# A nanobody against the aromatic face of a cold shock protein

A binder to a bacterial cold shock protein had to cover aromatic side chains lying exposed on a small β-sheet, while also accommodating the charged residues and glycine-containing loops around them. Proteins of this family use those rings to hold single-stranded nucleic acids. Every structure and binding change below was predicted by a computational model, and none was observed in an experiment.

Target sequence: MAVFLHSGCRTSGQNLREERKREAMPEGKVKWFNEQKGFGFIEKDEGGDVFVHYSAIQSSGFKTLYEGQRVSFEVQTGQKGPAAVNVKPI

Starting nanobody: QVQLQESGGGLVQAGGSLRLSCAASGSSVIDYLMGWYRQAPGKQRELVAVIYDDFTRSADSVKGRFTISRDNAKNTVYLQMDSLRPEDTAVYYCNARDMDNIFTQYWGQGTQVTVSS

This is the structural model for those sequences.
Amino acid sequence: MAVFLHSGCRTSGQNLREERKREAMPEGKVKWFNEQKGFGFIEKDEGGDVFVHYSAIQSSGFKTLYEGQRVSFEVQTGQKGPAAVNVKPI
Amino acid sequence: QVQLQESGGGLVQAGGSLRLSCAASGSSVIDYLMGWYRQAPGKQRELVAVIYDDFTRSADSVKGRFTISRDNAKNTVYLQMDSLRPEDTAVYYCNARDMDNIFTQYWGQGTQVTVSS
């Protein structure tokens, strides 16, 4: 009867929060990225440019981006304006 | 903690030149990623040029025509705009980004540049 919450840790299905990853995320093209200084800019497909810092790059290896590279990302708006986060090559 | 004041905008004929100034107070411009952005009516704000330490970069659309520079003694960043075109018409904004806290940035109020054909 009950799929008990007591064994909720075993029912990994309760962690299907990954549905959010199916939502469209902003995409764009890297305008340029300076490896030595650790930052660059992305031209958003919707128009406009957004700052990207190397720490926002989601990569298991070397954290860099290349001019013209297609990426998906989120835009996090701080108190004073936006920056890209969770930047992933696509 | 930094206040930015742009100046130097105005009406100019196509082919002409303007120099924009961004005077900073409260902190030194050398501590920030300094940049110029522009926004035309109905368009998204776009990057024009940046200067950080010894690195400068201009957008491809203005490459060879616009030059960013910095005068540390005057705590001022400049945008020299040459060979102006009607499509350069926009409000130009100065920006300072704290590279130790990348979500912290400061904007000036903007200066209008209008290029008539």
């Amino acid at each position: 009867m009950a799929v008990f919450l007591h064994s909720g840790c075993r029912t990994s299905g309760q962690n299907l929060r990954e549905e959010r990853k199916r939502e469209a995320m902003p995409e764009g093209k890297v305008k340029w990225f300076n490896e030595q200084k650790g930052f660059g800019f992305i031209e958003k497909d919707e128009g406009g440019d957004v700052f990207v810092h190397y720490s926002a790059i989601q990569s298991s290896g070397f954290k860099t981006l290349y001019e013209g590279q297609r990426v998906s990302f989120e835009v996090q708006t701080g108190q004073k304006g936006p920056a890209a986060v969770n930047v992933k090559p696509i | 903690q930094v206040q930015l004041q742009e100046s130097g905008g105005g009406l100019v004929q196509a082919g002409g030149s303007l120099r924009l100034s961004c005077a900073a107070s409260g902190s030194s411009v050398i501590d920030y990623l300094m940049g110029w952005y522009r926004q035309a009516p109905g368009k998204q704000r776009e990057l024009v040029a940046v200067i950080y330490d010894d690195f400068t970069r201009s957008a491809d659309s203005v490459k060879g025509r616009f030059t960013i520079s910095r005068d540390n003694a005057k705590n001022t960043v400049y945008l020299q705009m040459d060979s102006l075109r009607p499509e350069d018409t926009a409000v130009y904004y100065c920006n300072a980004r704290d590279m130790d806290n990348i979500f912290t940035q400061y904007w000036g109020q903007g200066t209008q540049v209008t290029v008539s054909s």

Numbering is sequential along each chain rather than by an antibody scheme. All substitutions were in the binder, and each step was made on, and compared with, the best design so far, called the incumbent.

## CDR loops across the aromatic face

Step 1 paired Y52I in CDR2 with R97N in CDR3, and the predicted call was better. The isoleucine stayed on target F39 but no longer reached K37, and binder D53, D54 and F55 also lost contacts with that lysine. The asparagine still lay against target F51 but gave up the arginine's hydrogen bond to the P82 backbone. Binder Q105 took over that bond, and binder R45 paired backbones with target D49. These new bonds may have offset the losses, though neither substitution could be credited alone. The variant became the incumbent.

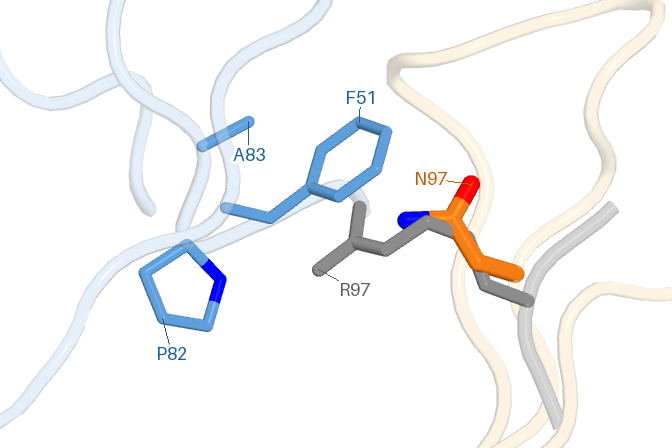
R97N beside target F51, P82 and A83, with the old side chain in gray, the new one in orange and target residues in blue. These views use one predicted model apiece and draw its polar contacts as dashes; a bond that most other predictions lack is treated as absent in the text.

Step 2 checked V29I, R57Y, T104I and Q105A in silico, and together they looked like a severe downgrade. The model could not place the variant reliably. Binder R57 had rested on target W32 and Q105 had bonded to the P82 backbone, while V29 and T104 had made little or no contact. The cause could not be singled out, and the incumbent stayed.

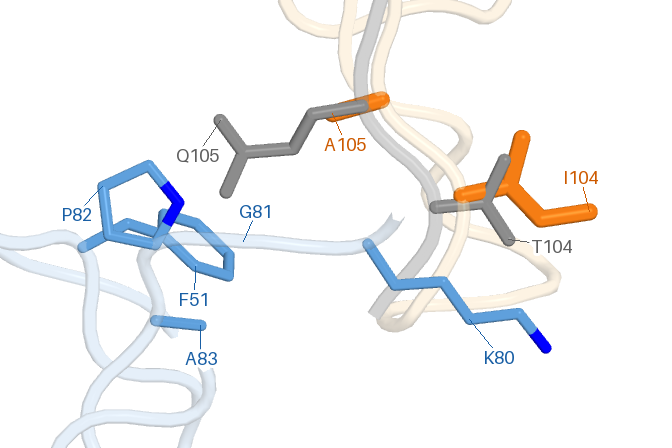
Q105A and T104I near target F51 and K80 through A83, with the variant laid onto the earlier design's pose.

After F55Y in step 3, the binder was predicted to hold the target more tightly than the incumbent did. This CDR2 ring covered target W32, N34 and F39 both before and after, and the only addition was binder V50 reaching F39. The hydroxyl found no evident partner, so the contacts did little to explain the gain. Y55 was carried forward.

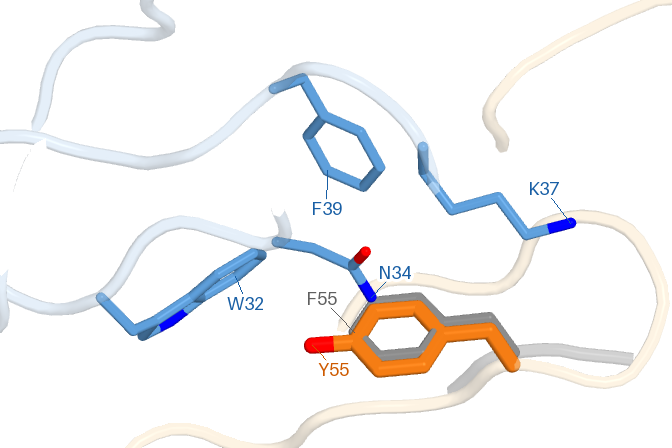
F55Y with target W32, N34, K37 and F39.

In step 4, L33R with I102L was expected to weaken binding sharply, and no dependable pose emerged. Binder L33, in CDR1, had sat on target F39 and F51, and I102, in CDR3, on target H53. Burying a charge against those phenylalanines was a plausible cost, although the changed branching at 102 could have contributed. Both were dropped.

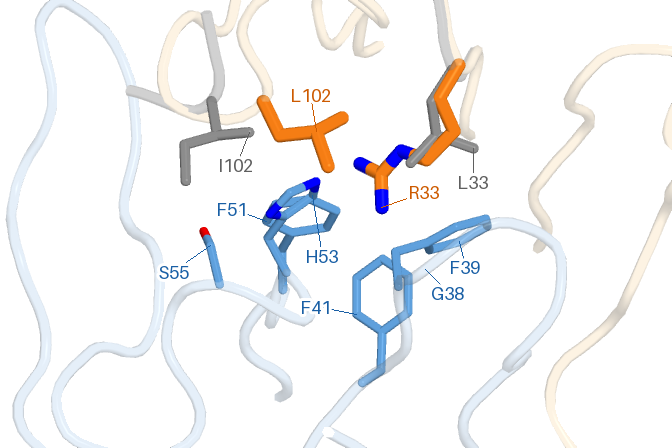
I102L and L33R near target F39, F41, F51 and H53, with the variant laid onto the earlier design's pose.

Step 5 combined L33F, V50M, I52V and F103N, and the computed call was far worse. The binding geometry became uncertain. Binder L33, V50 and I52 had together covered target W32, F39, F41 and F51, while F103 had touched V85. Resizing the central side chains may have spoiled their fit, and asparagine offered little to a valine. The incumbent stood.

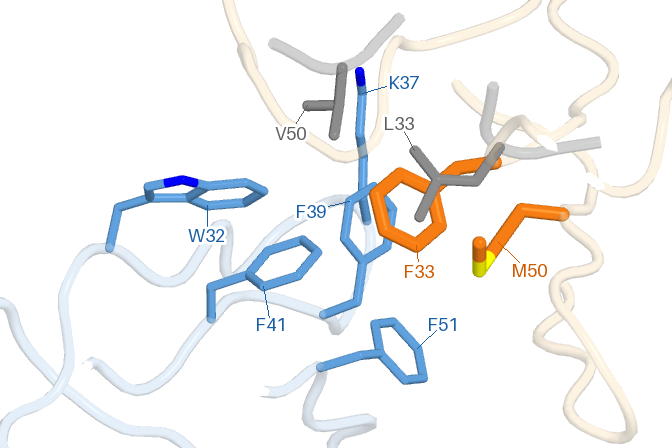
L33F and V50M with target W32, K37, F39, F41 and F51.

## CDR3, the target's Q79 loop and the edge of the sheet

Step 6 checked I52Y, N97R, T104L and Q105A, which in silico looked like an upgrade. The restored Y52 reached target K37 again, and binder D54 and Y55 renewed their contacts with it. The restored R97 lay on target F51 and G81 and hydrogen-bonded to the G81 and P82 backbones. L104 rested on target Q79, where threonine had made no lasting contact. A105 traded the glutamine's contacts with G81 and P82 for a backbone pairing with Q79.

Positions 52 and 97 had thus returned to residues whose removal had accompanied a gain in step 1, which suggested that their value depended on their surroundings. All four substitutions entered the new incumbent.

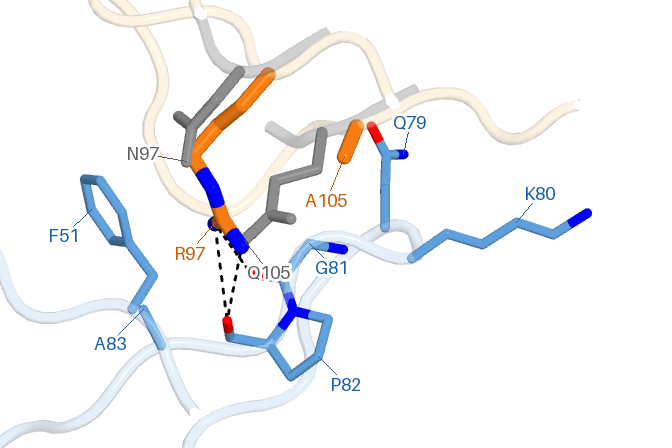
Q105A and N97R with target F51 and Q79 through A83.

After R57K in step 7, the modelled grip was about as tight as the incumbent's. Lysine leaned on target W32 just as arginine had, so a long, positively charged side chain of either kind seemed to suit that ring. R57 was retained.

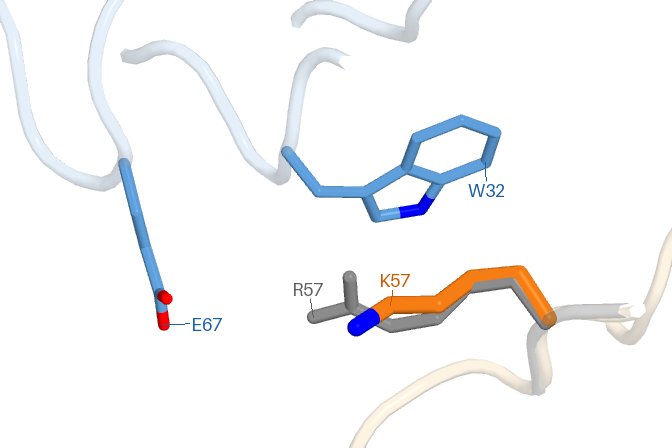
R57K with target W32 and E67.

A105L, in step 8, was expected to weaken binding greatly. Leucine touched target K80 and G81, but the backbone pairing with Q79 disappeared. Binder R97 also lost its bond to G81, and in the framework Y37 left target F41 and R45 parted from D49. The larger side chain probably prevented a close backbone approach, which glutamine had not achieved either. Alanine stayed.

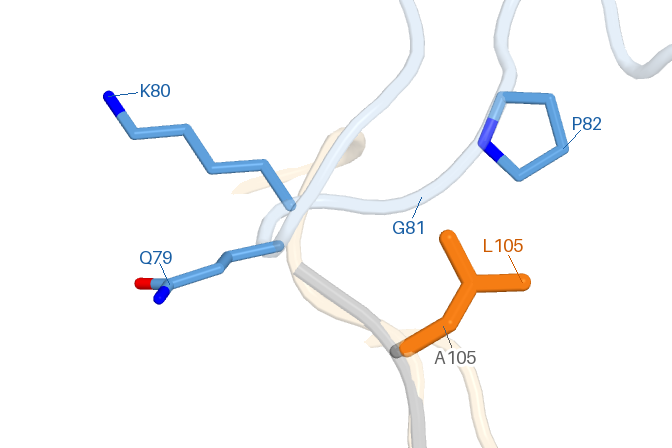
A105L against target Q79, K80, G81 and P82.

Step 9 brought Y52I, Y55S, I102H and F103T, and the predicted call was far worse, with no trustworthy placement. The binder's tyrosines had covered the target's K37 and F39 region, and I102 had met F51 and H53. F103 had lain on target Q76, A83 and V85 while pairing backbones with Q79 and G81. Stripping nonpolar surface from both loops was the likely problem, and the variant was discarded.

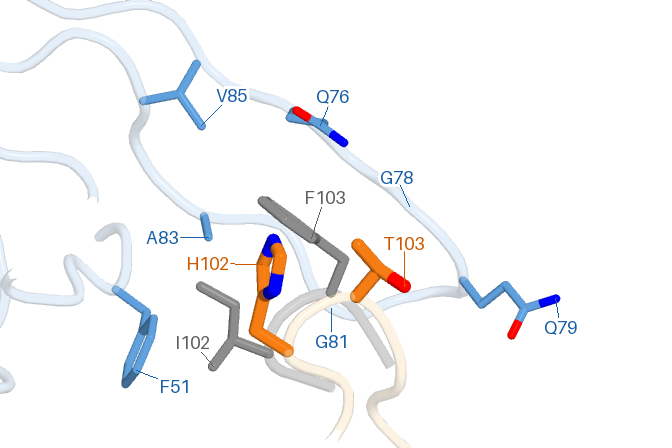
F103T and I102H near target F51, Q76, A83 and V85, with the variant laid onto the earlier design's pose.

Step 10 checked D53S, R97Y, I102V and F103L in silico, and the set looked like a downgrade. Serine gave up the salt bridge to target K37. Tyrosine kept F51 and the bond to P82 but lost G81, and valine held H53 without reaching F51. Leucine only grazed the surface that F103 had occupied and lacked its backbone bonds. Every changed position lost something, so the blame could not be assigned. None was kept.

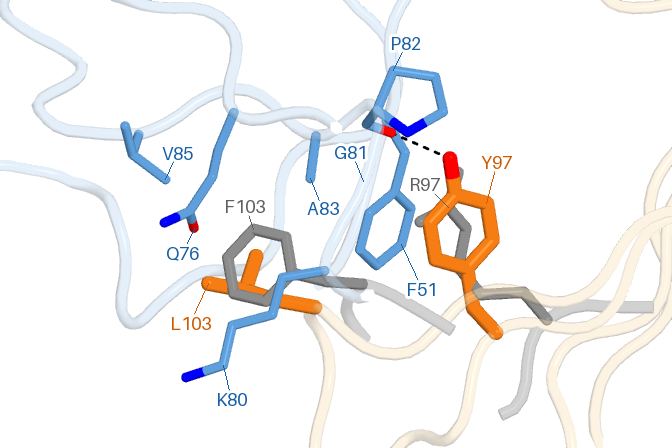
F103L and R97Y with target F51, Q76, K80 through A83 and V85.

## The rim of the site

After Y55K and R57N in step 11, the binder was predicted to hold on far more loosely than the incumbent, and its pose shifted. K55 made no sustained contact where tyrosine had covered target W32, N34, K37 and F39. N57 hydrogen-bonded to target W32 and D49, and binder D60 formed a salt bridge with K31, but the framework lost contact with F41, G47 and G48. The new polar bonds apparently could not replace that packing, and a lysine near target K37 may have been repelled. The incumbent remained.

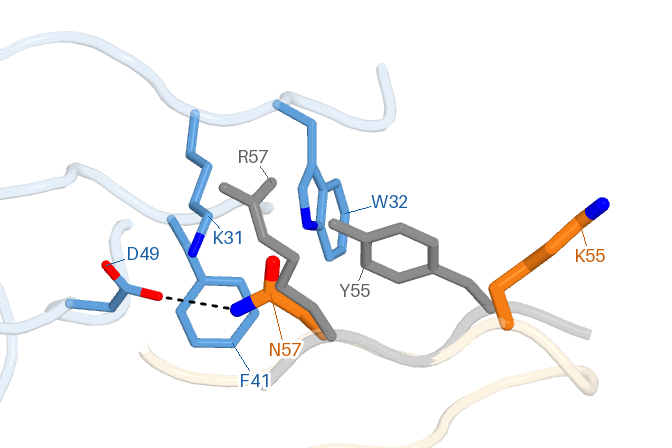
R57N and Y55K with target K31, W32, F41 and D49, with the old binder laid onto the new pose.

L104I, in step 12, was expected to leave binding as it was. Both isomers rested on target Q79, suggesting that branching mattered little at this CDR3 position. Leucine was kept.

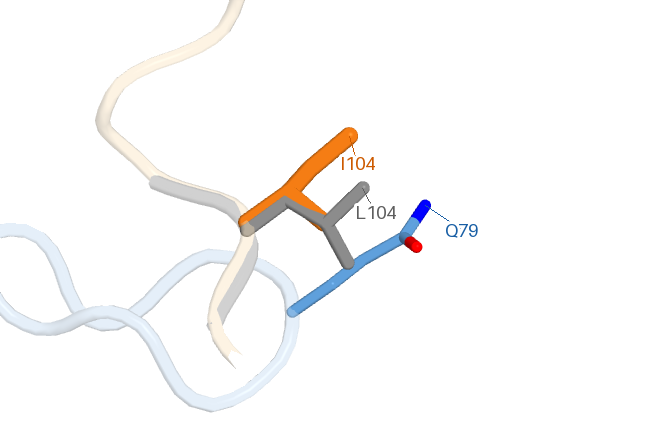
L104I beside target Q79.

Step 13 made A59D in CDR2, and the computed call was no real difference. Alanine had only brushed target K31, whereas aspartate formed a salt bridge with it but also came close to the target's negatively charged D49. Attraction and repulsion may have cancelled. Binder Q44 meanwhile exchanged its contact with target G48 for hydrogen bonds to K44 and the E46 backbone. The substitution was not adopted.

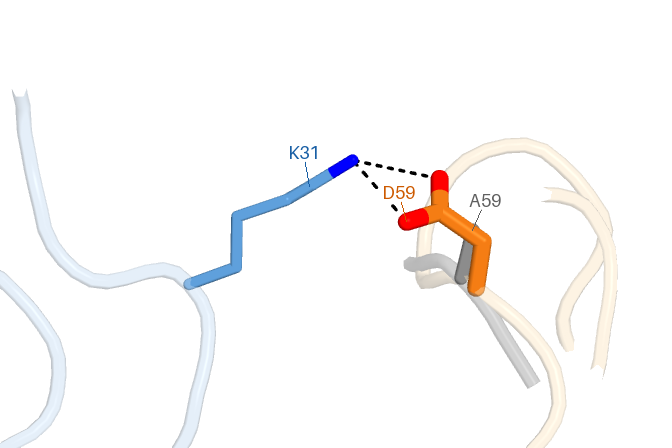
A59D beside target K31.

## Hydrophobic side chains of CDR2 and CDR3

Step 14 checked M99V alone, and in silico it looked like a major downgrade, leaving the model unsure where the binder sat. This CDR3 methionine had spanned target F39 and F51. A short, β-branched valine probably could not reach across those rings, or it altered the shape of the loop. M99 stayed.

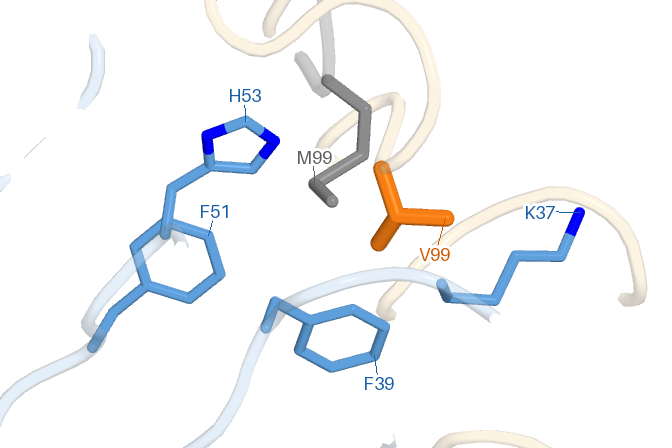
M99V with target K37, F39, F51 and H53.

After Y55L in step 15, the predicted hold was about as tight as the incumbent's. Leucine lost target W32 but kept N34, K37 and F39, and binder D53 settled against K37. Neither the ring nor its hydroxyl therefore seemed essential here. Tyrosine remained in the incumbent.

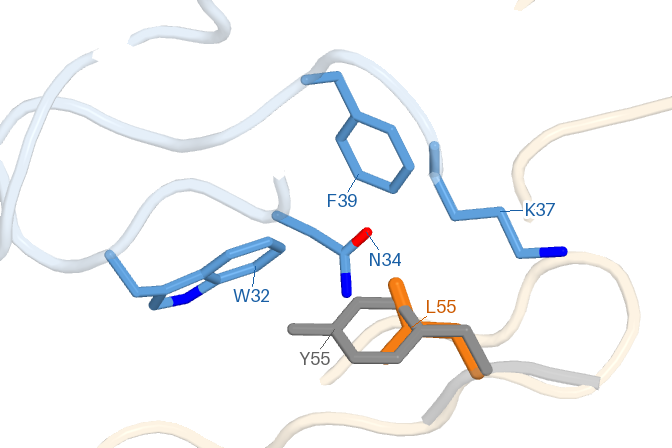
Y55L with target W32, N34, K37 and F39.

In step 16, I102V with F103W was expected to weaken binding. Valine still touched target F51 and H53, and tryptophan still covered Q76, A83 and V85. However, position 103 lost its backbone bonds to target Q79 and G81, and binder A105 lost its own to Q79. The larger ring may have pushed the loops apart, though the valine's share was unknown. Both were rejected.

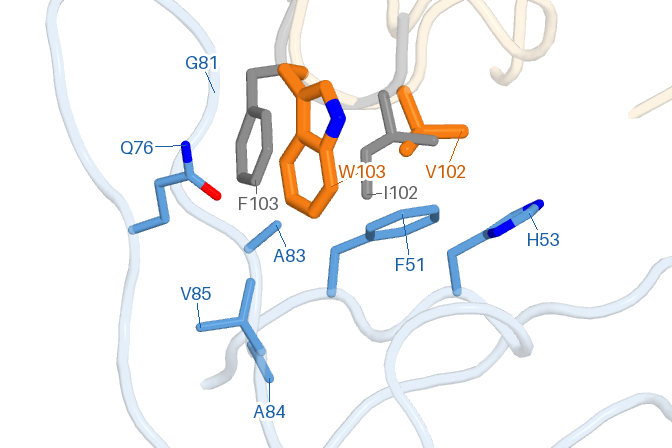
F103W and I102V with target F51, H53, Q76, G81, A83 and V85.

Step 17 combined D53S, Y55F, F103D and L104I, and the predicted call was far worse. Serine lost the salt bridge to target K37, and F55 also lost touch with that lysine. D103 contacted only target K80, abandoning the phenylalanine's packing and backbone bonds, while I104 came away from Q79. Since L104I alone had been neutral, suspicion fell on the others, especially the charge introduced beside target A83 and V85. The incumbent was unchanged.

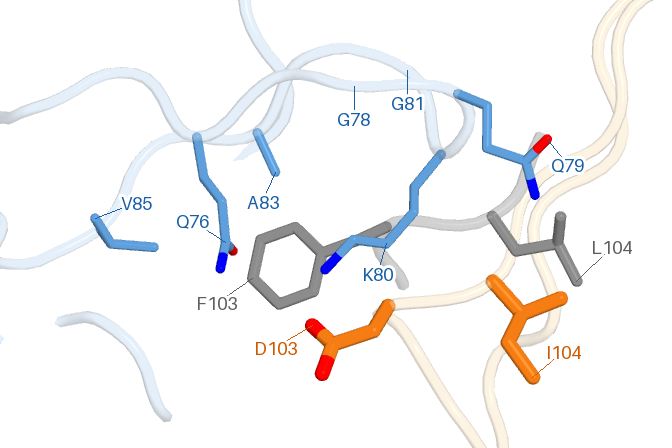
F103D and L104I with target Q76, G78 through G81, A83 and V85.

## What this target wants from a binder

The best design overall came from step 6 and differed from the start by F55Y, T104L and Q105A. It was predicted to bind far better than the starting nanobody, and its interface was modelled with confidence.

Final design: QVQLQESGGGLVQAGGSLRLSCAASGSSVIDYLMGWYRQAPGKQRELVAVIYDDYTRSADSVKGRFTISRDNAKNTVYLQMDSLRPEDTAVYYCNARDMDNIFLAYWGQGTQVTVSS

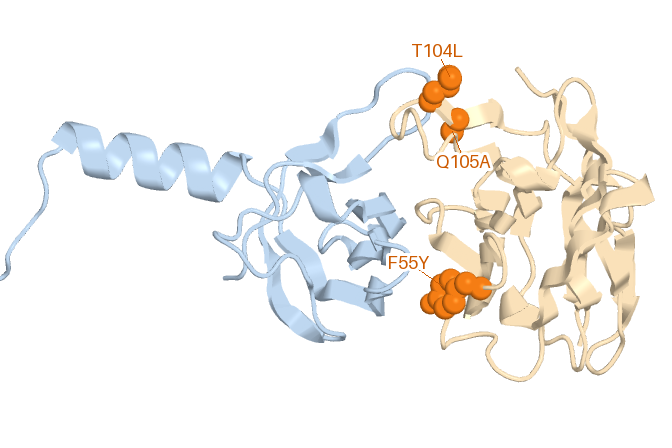
The whole final complex, with the target in pale blue, the binder in pale orange and side chains that differ from the start as orange spheres.

The predictions favored well-fitted hydrophobic cover for target W32, F39, F41 and F51, supplied by binder L33, V50, M99 and I102 with framework Y37 and L47. Around target K37 they favored Y52, aspartates at 53 and 54, and tyrosine or leucine at 55. Arginine and lysine served equally at 57, against target W32.

Along the target's loop from Q79 to P82, the model preferred close backbone hydrogen bonding, with arginine at binder position 97, phenylalanine at 103, leucine or isoleucine at 104 and alanine at 105. Every variant that replaced F103 fared worse, although each carried other substitutions too.

The clearest things to avoid, each tested alone, were valine at 99 and leucine at 105. Combinations that put charged or small polar residues at 33, 55 or 103 were also strongly disfavored, and an extra salt bridge at the rim brought no predicted gain.